# Reading a minibinder's interface with a Trm112 family protein

The binder covers a surface of loops and short helical stretches, where hydrophobic side chains lie among charged ones. This surface belongs to the target, an archaeal Trm112 family protein.

Target sequence: MCKLKYRLMDILACPMCRNFPLRLIVFSRDSRYSVKETMRCELYCSYHDGLIEQLKETNCKECYSFEITDGLLICQRCGRWYAIIDEIPIMLPDNFRDRKREREFVERWGDKIPPEILKTLSME

Starting 75-residue minibinder: EDYLERILRKLRSLNPNSEIVELIASALERMPDLDEDLVDHIERILEKAAKSSKRQKYYILLLYFLASVKGFKFQ

All structures and outcomes here are computed, and none is measured in a laboratory. Each mutant is made from and compared with the running best, initially the starting design. Residues are the binder's unless marked as the target's.

## H41Y+F65Q

H41 on helix 3 touches target L4 and L8, and F65 on helix 4 touches target L12. What do tyrosine and glutamine do here?

Predicted binding is much weaker. Both hydrogen-bond to the backbone of target P89, but their contacts with target L4 and L12 disappear. The new bonds probably cannot repay the lost hydrophobic packing.

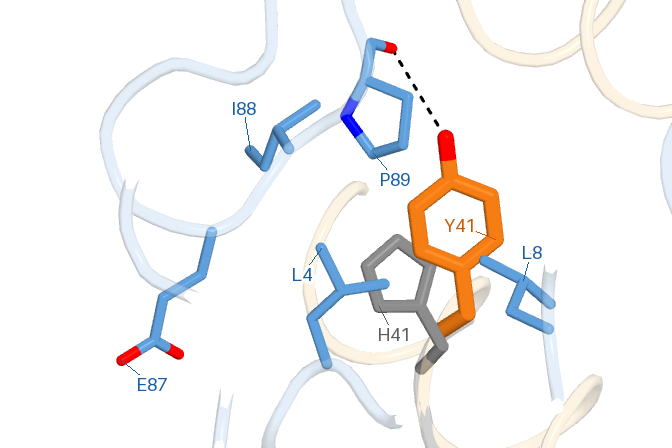
H41Y, with the old side chain gray, the new one orange, and target residues including L4, L8 and P89 blue. Dashes in these pictures mark polar contacts in a single prediction; the text follows the consensus of the predictions, so the two can differ.

## D40S+K70S

D40 on helix 3 touches target C2. Loop residue K70 forms salt bridges with target D10 and E42 and lies against target I11 and F20. What if both become serine?

The pair is predicted to impair binding severely. S40 still touches target C2, while S70 only grazes target R18. Losing lysine's reach and charge is the likely cause.

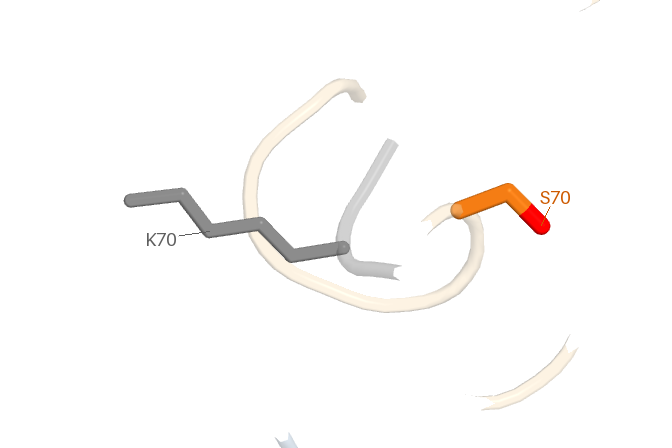
K70S, with the old binder laid onto the new pose.

## D35S+K70R

Loop residue D35 pairs with target R7 and touches target M39, while K70 pairs with target D10 and E42. How do serine and arginine compare?

Predicted binding is essentially unchanged. S35 has no lasting contact, whereas R70 keeps lysine's partners and adds target L43. Arginine appears to be a workable substitute, but neither replacement is kept.

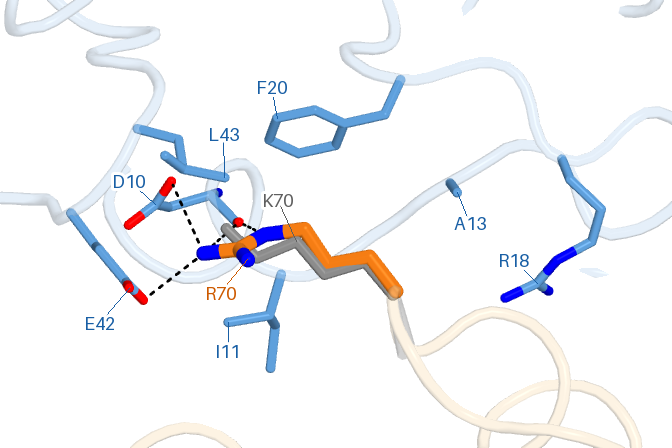
K70R among target D10, I11, F20, E42 and L43.

## K70Y+F74E

K70 holds its salt bridges, while loop residue F74 has no regular target partner. What follows from tyrosine and glutamate?

They are expected to hurt greatly. The binder shifts, and Y70 retains only packing against target I11, plausibly because an uncharged ring cannot replace the salt bridges.

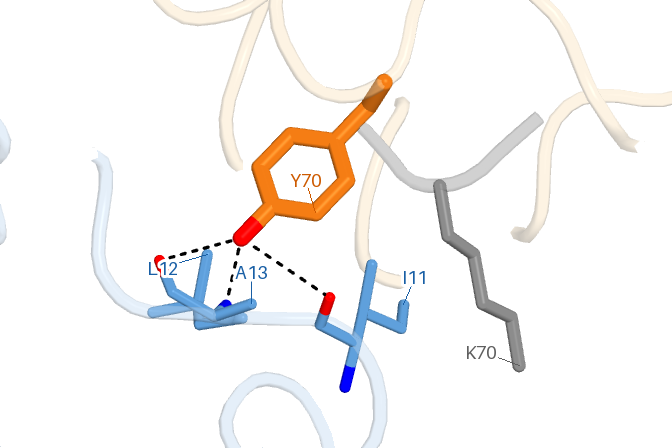
K70Y near target I11, L12 and A13, with the old binder laid onto the new pose.

## L4V+Y64E

L4 on helix 1 makes no stable target contact, and Y64 on helix 4 rests against target L92, P93 and F96. How do valine and glutamate fare?

Predicted binding is reduced. V4 remains unengaged, and E64 touches only target P93. A carboxylate probably suits this hydrophobic patch poorly, though V4 could also affect the fold.

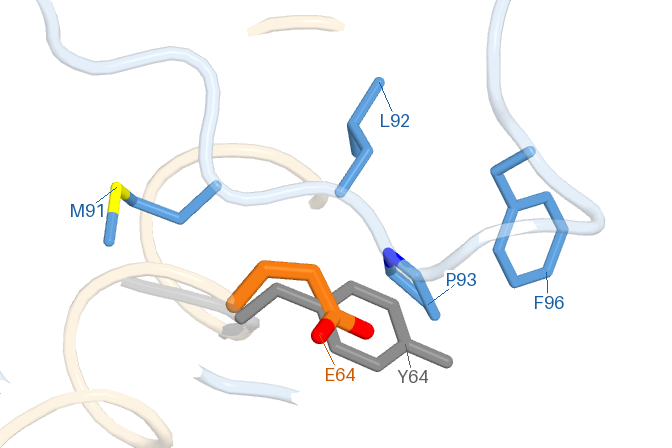
Y64E beside target M91, L92, P93 and F96.

## E36G+D40M

On helix 3, E36 lacks a steady partner and D40 touches target C2. What does replacing both acids do?

Predicted binding stays about level, and the running best stands. G36 finds no partner and M40 still touches target C2, suggesting that neither acid is essential.

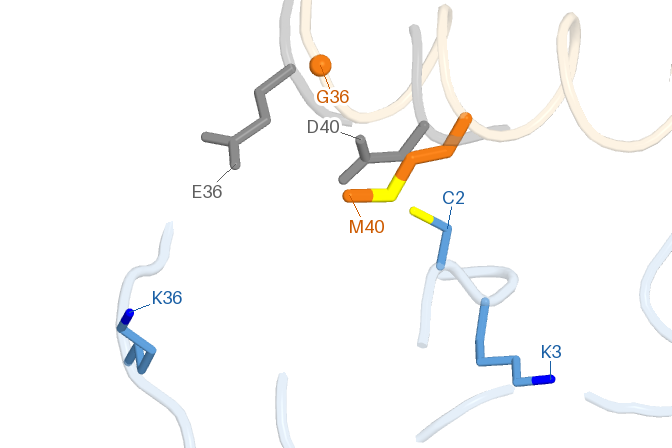
E36G+D40M near target C2, K3 and K36.

## K57R+K70R

K57 on helix 4 sits near the like-charged target R101, and K70 pairs with target D10 and E42. What if both become arginine?

Predicted binding hardly moves, so the mutant is set aside. R57 makes no steady contact, and R70 again adds target L43. Both replacements conserve charge, which may explain the similar result.

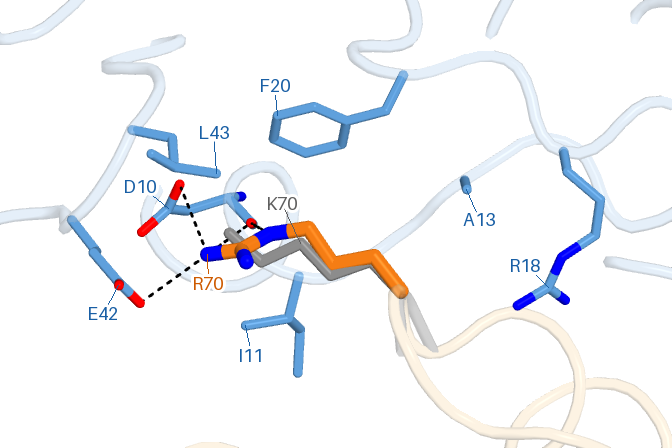
K70R beside target D10, F20, E42 and L43.

## S68Y+F72L

S68, ending helix 4, touches target M91 and shares a backbone hydrogen bond with target A13. Loop residue F72 grazes target R18. What do tyrosine and leucine bring?

They are predicted to diminish binding sharply. The binder cannot be placed reliably, so its new contacts are unknown. Crowding at position 68 is one possible reason.

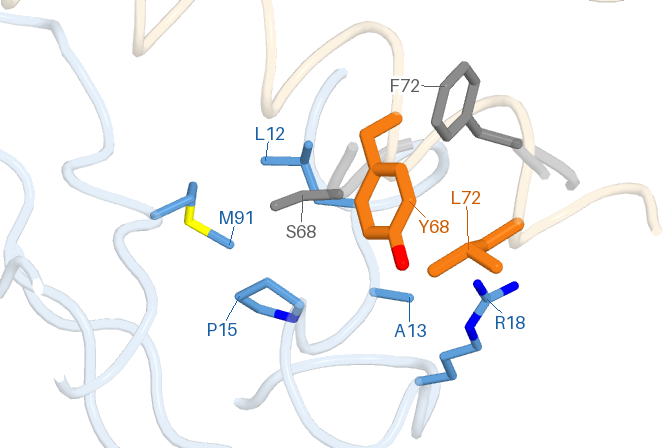
S68Y+F72L laid onto the earlier design's pose, near target A13, P15, R18 and M91.

## F65W+V69L

F65 rests on target L12, and loop residue V69 brushes target I11 and L12. What happens when both grow?

The pair is expected to hurt. W65 touches target L12, P89 and M91, while L69 meets target I11 and hydrogen-bonds through its backbone to target R18. These added contacts do not explain the decline.

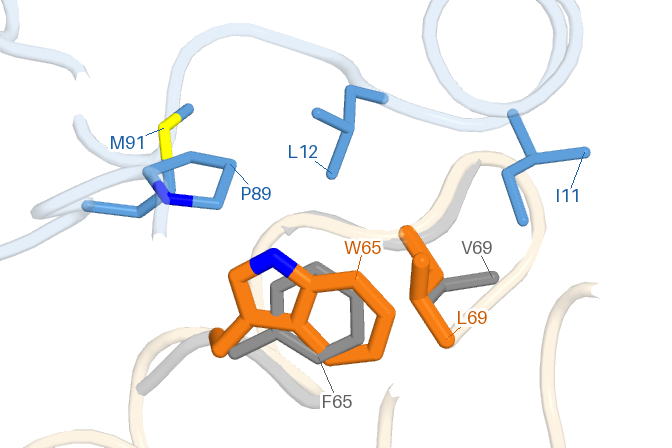
F65W+V69L beside target I11, L12, P89 and M91.

## I45A+F72Y

I45 on helix 3 lightly touches target I88, as F72 does target R18. How do alanine and tyrosine affect the design?

Predicted binding is greatly reduced, and no dependable pose emerges. Such light contacts explain little, so these residues may instead support the binder's own structure.

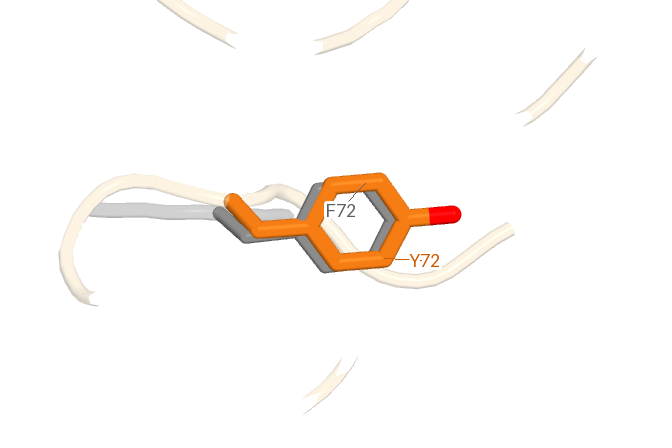
A close view of F72Y.

## L38N+Y64A

L38 on helix 3 meets target I11, and Y64 covers target L92, P93 and F96. What comes of asparagine and alanine?

This mutant is predicted to impair binding heavily. Its placement is too uncertain to reveal contacts. Lost hydrophobic surface at either position, or both, may be responsible.

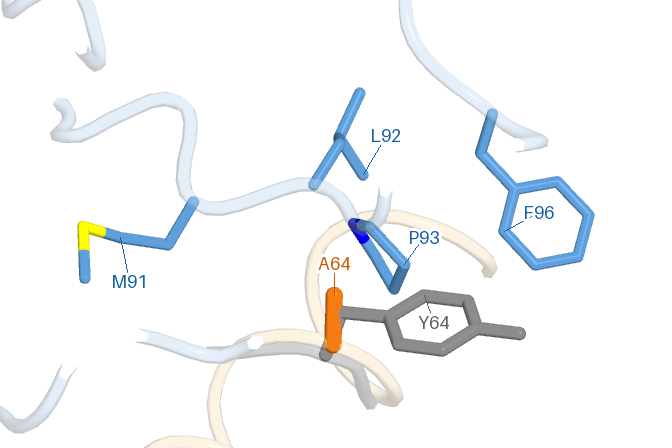
Y64A near target M91, L92, P93 and F96.

## K57Y+K70R

K57 faces the positive target R101, while K70 engages target D10 and E42. What results from tyrosine and arginine?

Predicted binding is improved, and this mutant becomes the running best. Y57 hydrogen-bonds to target R101, and R70 keeps the salt bridges while adding target L43. Since K57R+K70R differs only at position 57, tyrosine appears decisive, probably by offering a hydrogen bond without a repelling charge.

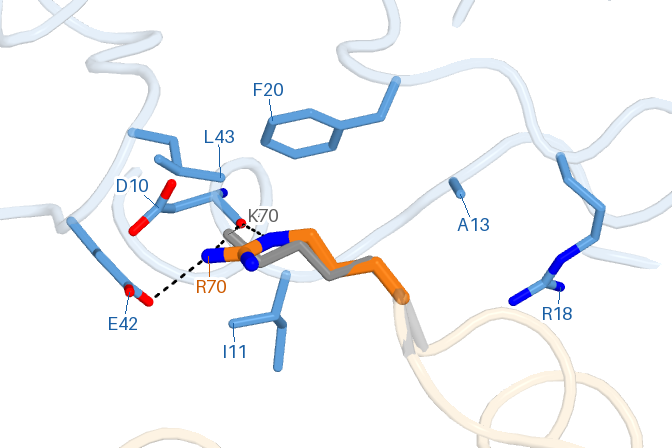
K70R with target D10, I11, F20, E42 and L43.

## I60V+R70T

I60 on helix 4 skims target L92, and R70 now pairs with target D10 and E42. What do shorter side chains do?

They are predicted to diminish binding. V60 meets target F96, and T70 retains target I11 and F20 but loses the salt bridges. Packing alone seems insufficient at position 70.

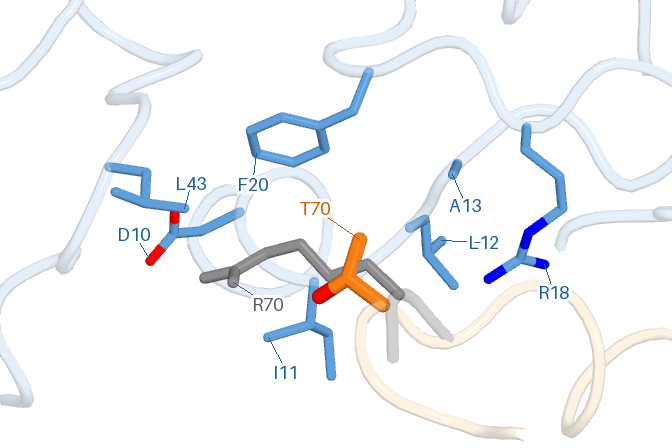
R70T near target D10, I11, F20 and L43.

## D35H+S68V

D35 pairs with target R7, and S68 contacts target A13 and M91. How do histidine and valine perform?

Predicted binding is far weaker. H35 hydrogen-bonds to target R7, which loses its salt bridges to positions 35 and 37. V68 touches target P15 and M91 but lacks the backbone bond to target A13. Because D35S was tolerated alongside K70R, bulk at position 68 is the likelier culprit, though it is not tested alone.

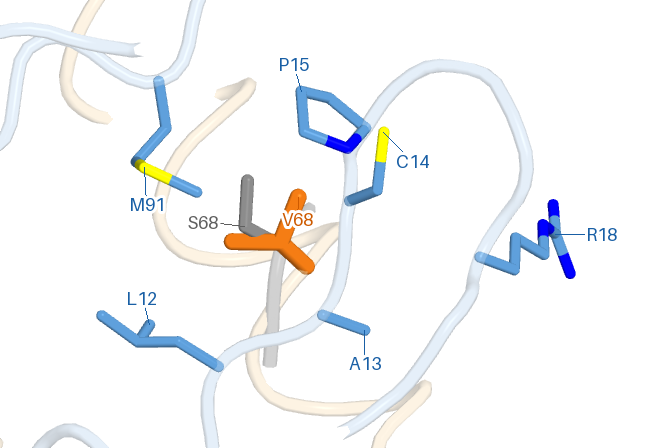
S68V beside target A13, P15 and M91.

## D40E+R70Y

In the running best, D40 has no consistent contact, while R70 engages target D10, I11, F20, E42 and L43. What do glutamate and tyrosine change?

Together they are expected to hurt. E40 just reaches target K5, and Y70 holds no steady contact, again suggesting that this site needs a long, positive side chain.

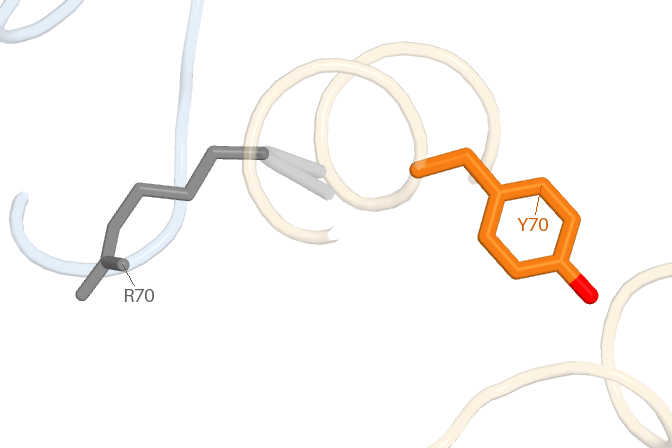
R70Y, with the old binder laid onto the new pose.

## E36R+H41N

In the running best, E36 lies near the like-charged target E37, and H41 touches target L8. What do arginine and asparagine do?

The pair is predicted to boost binding and is carried forward. R36 forms a salt bridge with target E37, and N41 still touches target L8. Turning repulsion into attraction is a plausible reason, although N41 may also contribute.

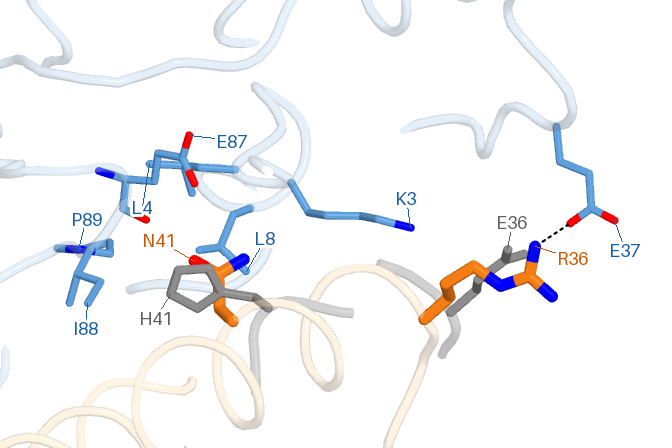
E36R+H41N near target L4, L8, E37 and P89.

## The design with E36R+H41N+K57Y+K70R

This is the best design overall, with a confidently modelled interface and predicted binding far stronger than at the start.

Its sequence: EDYLERILRKLRSLNPNSEIVELIASALERMPDLDRDLVDNIERILEKAAKSSKRQYYYILLLYFLASVRGFKFQ

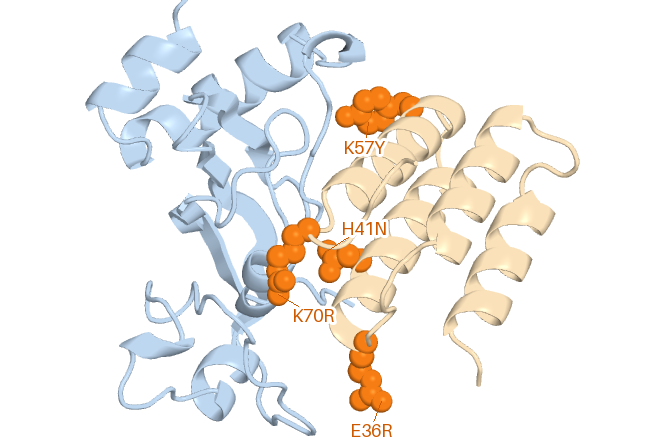
The whole complex, with the target pale blue, the binder pale orange, and side chains that differ from the start as orange spheres.

## What this target wants from a binder

The predictions favor lysine or arginine at position 70, long enough to lie along target I11 and F20 and pair with target D10 and E42. They also favor hydrophobic packing from helix 4: L61 against target I90 and L92, Y64 against target P93 and F96, and F65 against target L8, L12 and P89. A small serine at position 68 accommodates the backbone bond to target A13.

Around these contacts, the favored design complements the target's charges. D35 and D37 meet target R7, R36 meets target E37, R44 and K48 meet target D86, and neutral Y57 hydrogen-bonds to target R101.

The predictions argue against uncharged residues at 70, bulk at 68, loss of the aromatic rings at 64 or 65, and like charges facing each other. Enlarging 65 and 69 together also fares poorly, as do both mutants that alter F72. Because replacements come in pairs, most of these single-position preferences remain inferences.